Designing a minibinder against a chromosome-partitioning ATPase

The binder covers a surface where two helices of this ATPase lie beside several loops and short stretches of strand. The helices offer hydrophobic side chains flanked by charged ones, while the loops present polar side chains and exposed backbone.

Target, possibly one domain of the full protein: MPVIAVSNPKGGAGKSTTTLLLASYLAQKGASVCILDADPNQPIHDWKTQGTSTTKLVVVGGVRESNLMEILDAQKQQFIFIDLEGTASVLVSRSIALADFVIIPVQASAVDVRQASKAIRAVRDEERVAQRSNPERRIPFKVLMTRTPAPGAPVSSVQQQLEKEISAAGIPRFKNSLAERLAFKAIFVERLSLPELHSHRVGNLEAAYENVHLVVEELIETLARLQKEETE

Starting binder, 80 residues: RRKSIQLLSSYLFLIRFEDDKGKSEEDTKKNVKKYLDLFKKDFGDDYDIDDLKKDAEDNKDFMGEEYLELYKMFIEFLEK

Folding the sequences together gives this model.
Amino acid sequence: MPVIAVSNPKGGAGKSTTTLLLASYLAQKGASVCILDADPNQPIHDWKTQGTSTTKLVVVGGVRESNLMEILDAQKQQFIFIDLEGTASVLVSRSIALADFVIIPVQASAVDVRQASKAIRAVRDEERVAQRSNPERRIPFKVLMTRTPAPGAPVSSVQQQLEKEISAAGIPRFKNSLAERLAFKAIFVERLSLPELHSHRVGNLEAAYENVHLVVEELIETLARLQKEETE
Amino acid sequence: RRKSIQLLSSYLFLIRFEDDKGKSEEDTKKNVKKYLDLFKKDFGDDYDIDDLKKDAEDNKDFMGEEYLELYKMFIEFLEK
């Protein structure tokens, strides 16, 4: 099973939105999916246990550095997401080291830019450590822009500058982004997946679903490419 | 062998994804054969059908019914 770590910036409850959107979309399409909720506030575990979603999505709460390996070894699902917050813990370092792919969500703000730089360094540092034992070990990652303007709308000067810096540094990024959408907040409020939301309460659901669709398609195509490269 | 199951999982999702466009059963079979050809190009015979069947059985309660049927169809075509 691919292990996908989502390295969210510190201090953002809405930062687990990426993990939940992507994983629940896969599960809604019938894929076998597990989320390890490694966030101290347990937002996805609370979503699962306190909500009424019928999505076949396994959520394991209380993930810590001491039980991470035991939990991972027990899972049989085809896709495993680890929802992480921050970069400064053994749990985060260990999760990155075990990941087949890392997603780094970034919104275009000065705070998130600094946190993204730390997350990229953390991935690269774990890769360097792993290469001392296995020179062929790679820890692939991509930045995912979040809370972006609607497609076709102008982007801020901060976002333009960030995208230029990412490009100039050769940092891999998702072509698609997760736009700023009320539907993406509503999944946590209603404790439902996107297809389970009521259209009379939340507008633009079709556009929100298409937005996640494109990001998930890009994720799966990325995973397939990486998995081909590792056939030996 | 673990990598073959991982790639198969990704391909199954891509087939399922294309089927949401309202495709017929014949279009589904064409897509399964397309991804089966890609899978065989990458692994040749370096996979174990019994491992794939075990993975499908281990995951049957975590999968949607239509997704499990695609997995079973993919395995069946690999056996031929």

The binder's first helix lies against the target's Tyr25, Leu26 and Lys29 and its C-terminal helix, from His213 to Thr231. The binder's third helix and the following loop meet the target's Gly30 to Ser32 and Lys76 to Gln78.

All structures and binding outcomes here are computed, and none is measured. Each candidate carries edits to the binder and is compared with the incumbent, the best design so far, which at first is the starting binder.

1. The binder carrying L12I and M63A shows a large predicted loss of affinity. Binder Leu12 only grazes target Gln78, and isoleucine makes no lasting contact. In the binder's loop, Met63 rests against target Ser32 and Gln78; alanine keeps Ser32 and the backbone hydrogen bond to Lys56 but falls short of Gln78. Binder Ser9 also loses its hydrogen bond to Gln78. Although other residues move against that glutamine, the rearrangement may be costly.

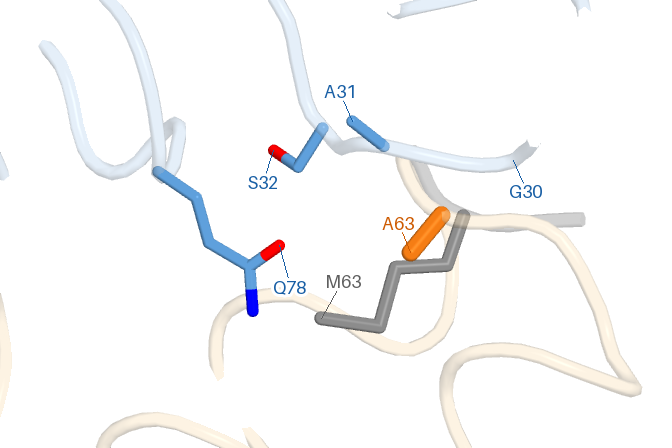
M63A near target Ser32 and Gln78, with the old side chain gray, the new one orange and target residues blue. Dashes in these pictures mark polar contacts in a single prediction; the discussion ignores those that don't recur across predictions.

2. Against the incumbent, K3F with Y11F likely loses on binding by a wide margin. Binder Lys3 lies against target Glu230, and Tyr11 brushes target Ala224 and Lys228. The edits remove a positive charge beside an acid and a hydroxyl at the rim. Either could matter, but the candidate has no reliable predicted placement to examine.

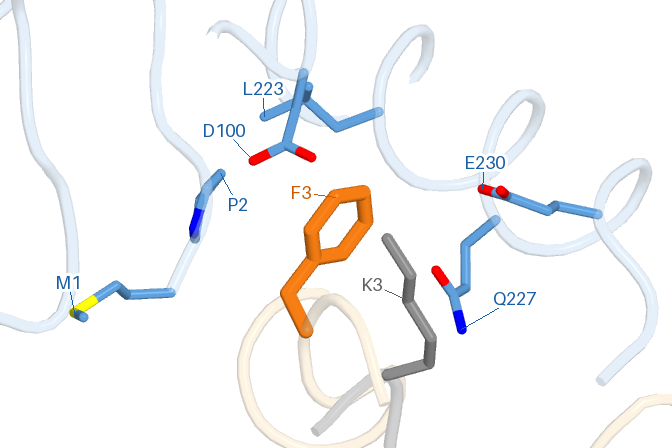
K3F with target Met1, Pro2, Gln227 and Glu230.

3. For S9H with S10N, the predicted consequence is a large loss. Binder Ser9 hydrogen-bonds to target Gln78 and touches Phe79, while Ser10 sits against target Ala224 and hydrogen-bonds to Gln227. Both replacements are larger, so crowding is plausible, though the modelled complex is too uncertain to confirm it.

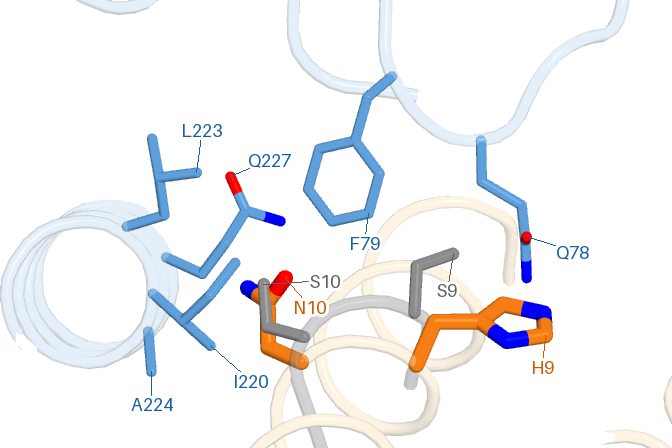
S9H and S10N with target Gln78, Phe79, Ala224 and Gln227.

4. The modelled effect of R2L with L7A is detrimental. Binder Arg2 makes only glancing contact with target Met1, and leucine finds no steady partner. Leu7 spans target Ala224, Gln227 and Lys228, whereas alanine reaches only Gln227. Binder Gln6 also loses its hydrogen bond to the Met1 backbone. Thinner packing along the target's C-terminal helix is a reasonable explanation.

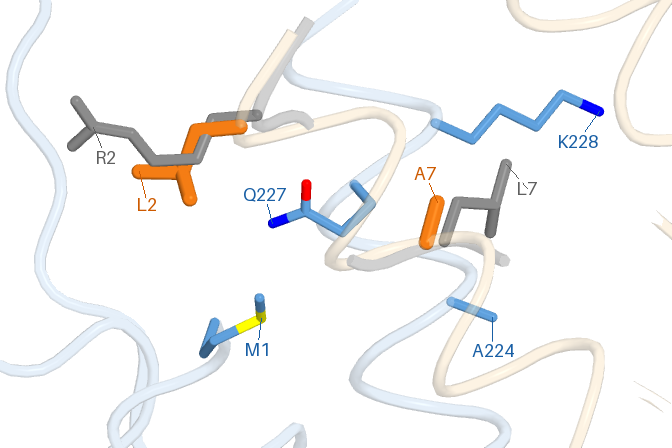
L7A and R2L with target Met1, Ala224, Gln227 and Lys228.

5. With L14A and Y67R, binding drops sharply, according to the model. Binder Leu14 covers target Ile220, and Tyr67, in the fourth helix, lies over target Gly30 and Ala31. Alanine offers less hydrophobic surface, and arginine replaces a flat ring with a flexible, charged chain. No dependable pose emerges, so these explanations remain guesses.

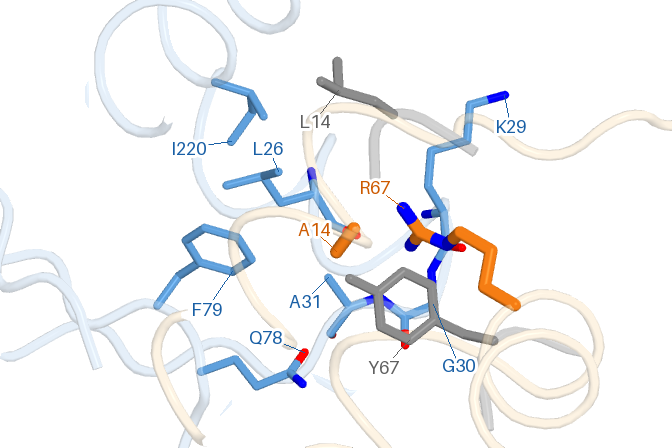
L14A and Y67R, overlaid on the incumbent's pose, with target Gly30, Ala31 and Ile220.

6. The pair S9H and Y71I seems, in prediction, to hurt binding greatly. Binder His9 still touches target Gln78 but lacks serine's hydrogen bond and its contact with Phe79. Ile71 gives up tyrosine's faint touch on Gln78. Binder Phe13 also shifts away from target Tyr25 and Val216 toward Phe79. Both candidates containing His9 fare badly, suggesting that its ring fits poorly.

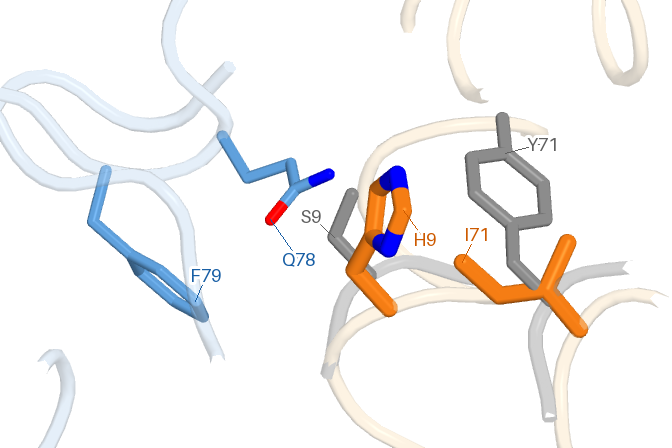
S9H and Y71I with target Gln78 and Phe79.

7. Compared with the incumbent, the binder carrying Q6N and Y67M shows a predicted loss of affinity. Like glutamine, binder Asn6 hydrogen-bonds to the target's Met1 backbone and touches Pro2 and Gln227. Met67 likewise keeps target Gly30 and Ala31. The edited positions explain little, but elsewhere binder Ser9 loses its Gln78 hydrogen bond and Phe79 contact, and Phe62 leaves target Gln77.

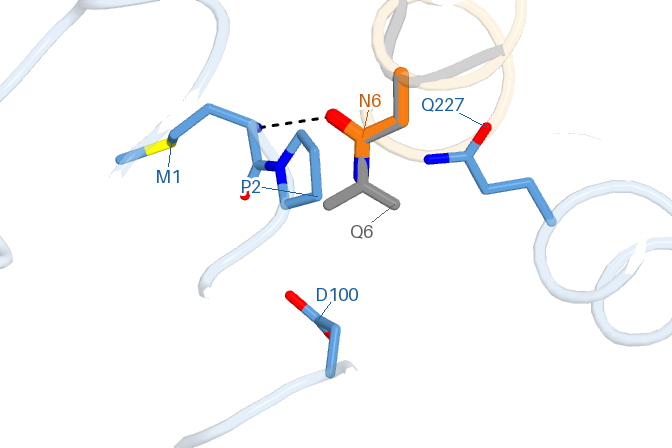
Q6N with target Met1, Pro2 and Gln227.

8. D20W with M63L likely loses heavily on binding. Binder Asp20 forms a salt bridge with target Lys29, which tryptophan cannot reproduce. Leucine puts a branched side chain where Met63 lies against target Ser32 and Gln78. The lost charge pairing is a natural suspect, but the candidate cannot be placed with confidence and neither edit is tested alone.

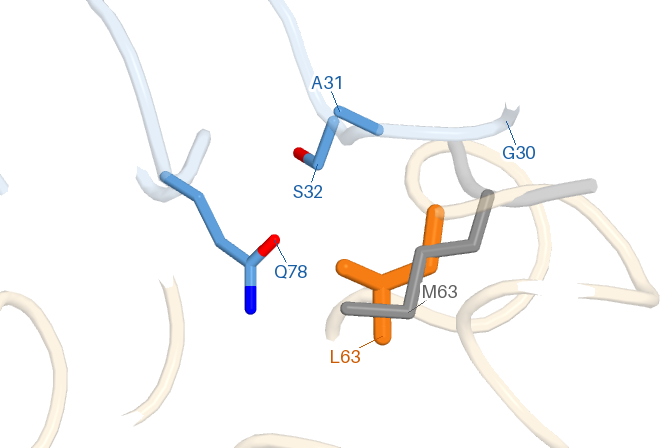
M63L, overlaid on the incumbent's pose, with target Ser32 and Gln78.

9. For Y11W with F43S, the computed result is a large loss. Binder Ser43, in the second helix, gives up phenylalanine's contact with target Thr231. Position 11 leaves the fringe of target Ala224 and Lys228, and the tryptophan instead meets Lys29 to Ala31 and Phe79 and hydrogen-bonds to Gln78. These contacts belong to a different binding pose, so they do not simply add to the old interface.

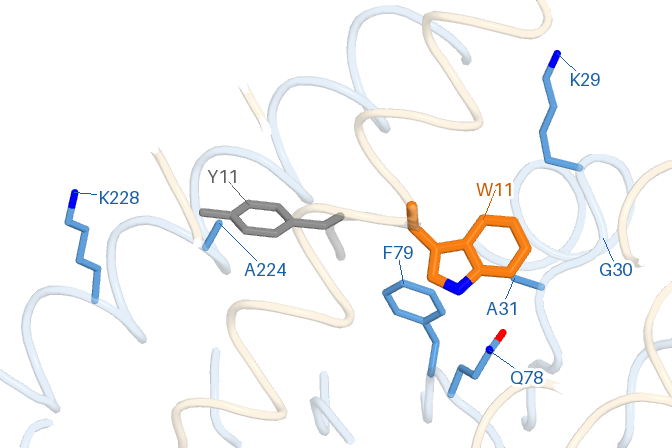
Y11W with target Lys29 to Ala31, Gln78, Phe79, Ala224 and Lys228.

10. The predicted effect of L14M with F17Y is about neutral. Binder Met14 keeps target Ile220 and extends to Glu221. Tyr17 gains a hydrogen bond to target His213 but loses phenylalanine's packing against Tyr25 and Glu217. Gains and losses may cancel, and the incumbent stays.

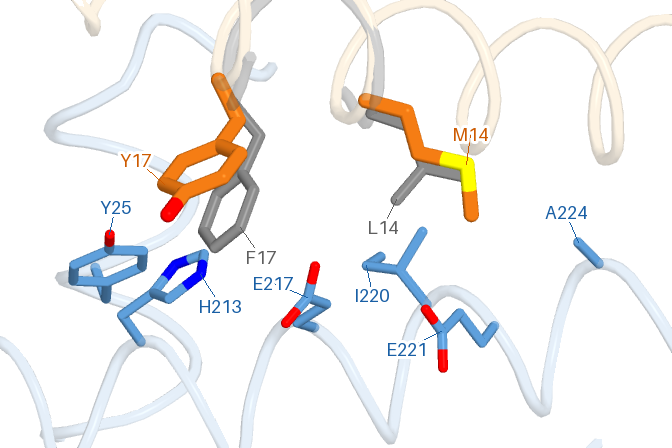
L14M and F17Y with target Tyr25, His213, Glu217, Ile220 and Glu221.

11. With D55Y and D58F in the third helix, modelled binding falls steeply. Binder Asp55 only skims target Lys76 and Gln78, whereas tyrosine hydrogen-bonds to the backbone along that loop. Phe58 still touches Lys76 but forfeits aspartate's salt bridge. Removing these acids may be unfavorable because binder Lys54 also sits near the positive Lys76. Farther away, binder Leu7 loses target Lys228 and Ser9 loses Phe79.

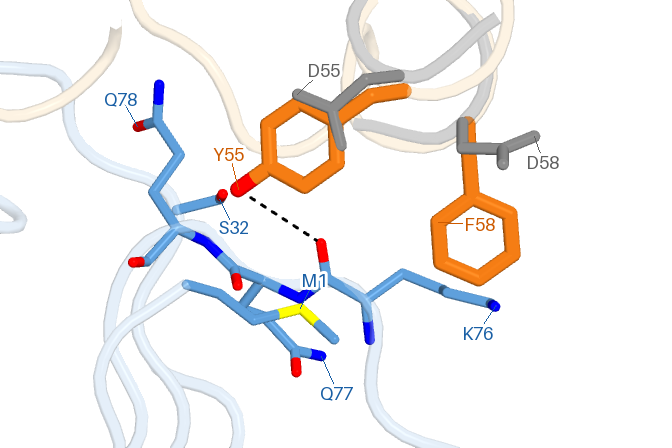
D55Y and D58F with target Lys76, Gln77 and Gln78.

12. Q6E with R16E seems to hurt predicted binding badly. Binder Glu6 preserves glutamine's contacts but brings a negative charge close to target Asp100. Arg16 hydrogen-bonds to the backbone of target Lys29, while Glu16 hardly reaches that residue. Glutamate might look like a good partner for lysine, but it cannot replace arginine as a donor to a backbone carbonyl. Repulsion and the missing bond may both contribute.

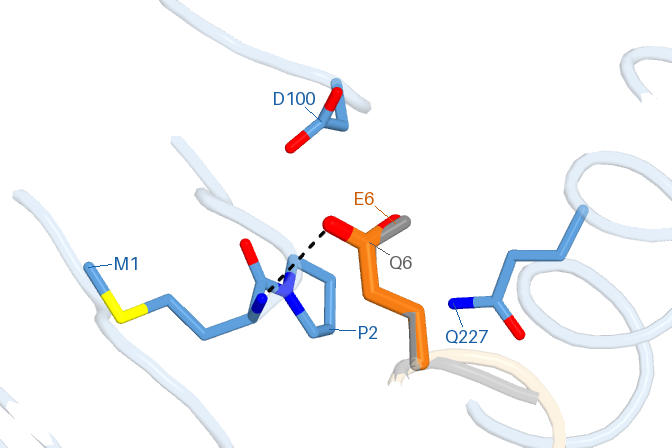
Q6E with target Met1, Pro2, Asp100 and Gln227.

13. The binder carrying Y11W and R16L shows a large computed loss of affinity. Tryptophan enlarges the binder residue at the edge of target Ala224 and Lys228, and leucine cannot make arginine's hydrogen bond to the target's Lys29 backbone. Without a credible pose, the contacts cannot settle which matters more.

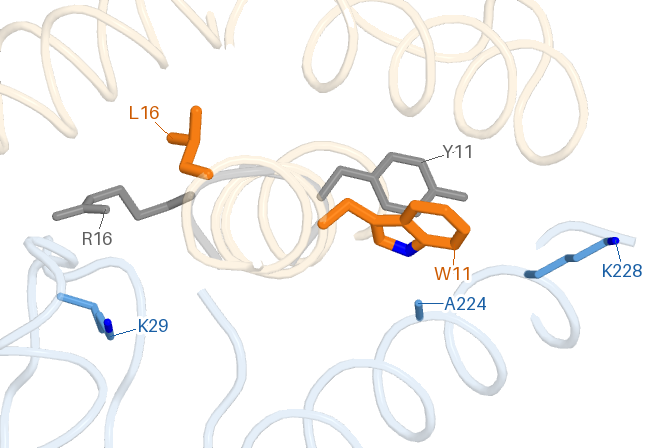
Y11W and R16L with target Lys29, Ala224 and Lys228.

14. Against the incumbent, Y11F with D61W likely loses by a long way. Binder Asp61 has only marginal contact with target Lys56, and tryptophan adds considerable bulk there. The placement is again uncertain. Every candidate replacing binder Tyr11 fares badly despite its slight contact with the target. It may support the binder's own fold, though it is never changed alone.

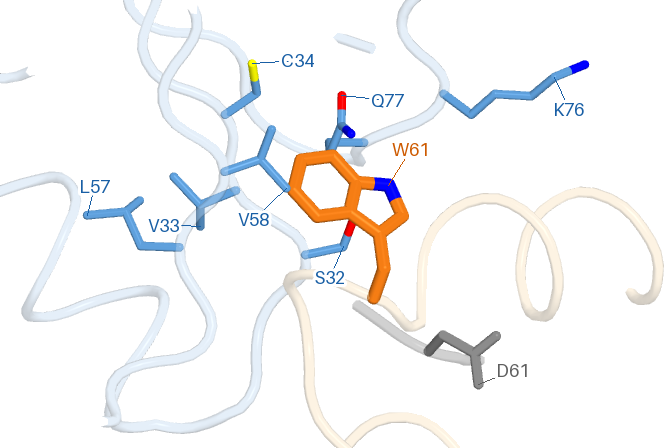
D61W, overlaid on the incumbent's pose, with target Ser32, Val33, Leu57 and Val58.

15. For Q6N with F13L, the predicted consequence is a gain. Binder Asn6 again keeps glutamine's contacts. Leu13 retains target Leu26 and Ile220 but exchanges phenylalanine's Tyr25, Lys29 and Val216 for Ala31 and Phe79, while binder Phe17 gains Ile220. The smaller leucine may seat better in this hydrophobic patch. Q6N also appears in losing candidate 7, which points toward F13L without isolating it. Both edits pass into the new incumbent.

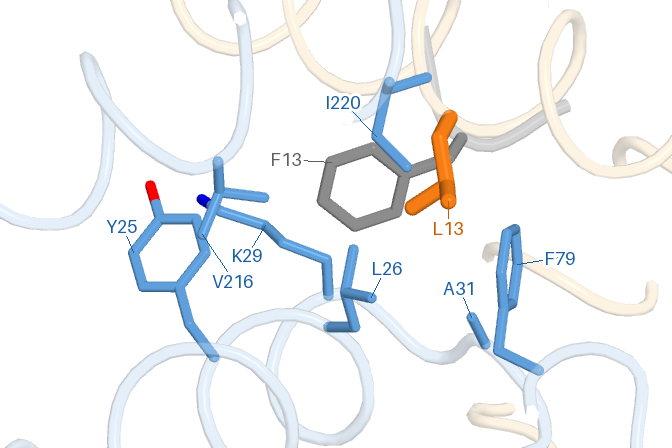
F13L with target Tyr25, Leu26, Ala31, Phe79 and Ile220.

16. The modelled effect of S9N with F62Q is favorable. Binder Asn9 keeps serine's Gln78 hydrogen bond and Phe79 contact, both of which histidine lost. Phe62 rests on target Ser32 and Val58, whereas Gln62 hydrogen-bonds to Ser32 and the Val33 backbone, suggesting that an amide suits this strand edge. Binder Asp55 gains a hydrogen bond to Gln78 as Tyr67 loses one, and Asp61 takes over from Met63 in bonding to the Lys56 backbone. The edits share the credit and both enter the incumbent.

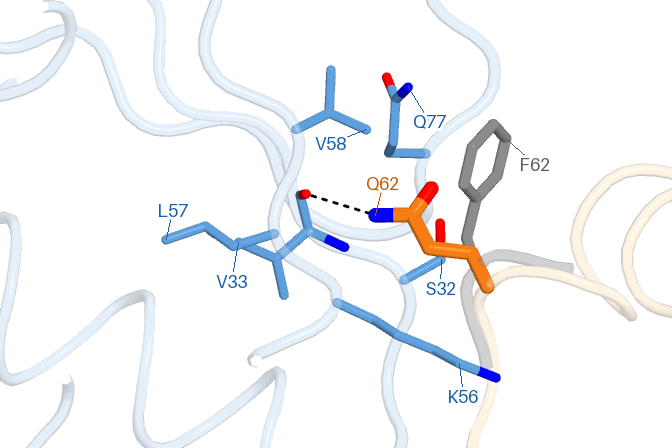
F62Q with target Ser32, Val33 and Val58.

17. With F43M and M63Q, binding holds roughly steady, according to the model. Binder Met43 loses phenylalanine's contact with target Thr231. Gln63 keeps methionine's packing against target Gln78 and adds a hydrogen bond to it. The changes may offset each other, or both may matter little. Neither is carried forward.

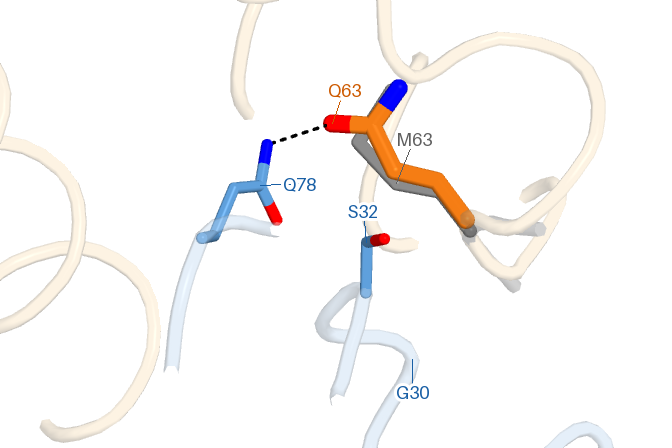
M63Q with target Gly30, Ser32 and Gln78.

The best design overall is candidate 16, carrying Q6N, S9N, F13L and F62Q. Its interface is modelled with confidence, and it is predicted to bind far better than the starting binder.

Final binder: RRKSINLLNSYLLLIRFEDDKGKSEEDTKKNVKKYLDLFKKDFGDDYDIDDLKKDAEDNKDQMGEEYLELYKMFIEFLEK

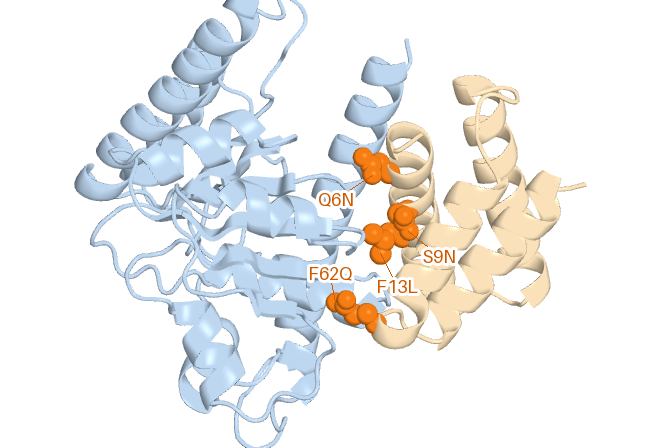
The whole final complex, with the target pale blue, the binder pale orange and side chains that differ from the start shown as orange spheres.

Because the edits come in pairs, preferences at single positions are inferences. The predictions favor a hydrophobic face on the binder's first helix. Leu13 fits among target Leu26, Ala31, Phe79 and Ile220, with Leu14 and Phe17 also covering Ile220 and Leu7 lying along Ala224 to Lys228. Methionine at 14 with tyrosine at 17 appears tolerated.

Around this face, the predictions favor neutral hydrogen-bonding side chains: Asn6 for the target's Met1 backbone, Asn9 for Gln78, Ser10 for Gln227, and Asn59 and Gln62 around Ser32. They also favor keeping binder Arg16 and Asp20 at target Lys29, acids at 55 and 58 near the Lys76 loop, Tyr67 over Gly30 and Ala31, and Tyr11 at the rim.

The changes to avoid, on these predictions, are alanine at binder positions 7, 14 or 63, histidine at 9, an acid at 6 near target Asp100, and aromatic rings in place of the charged residues at the edge of the interface.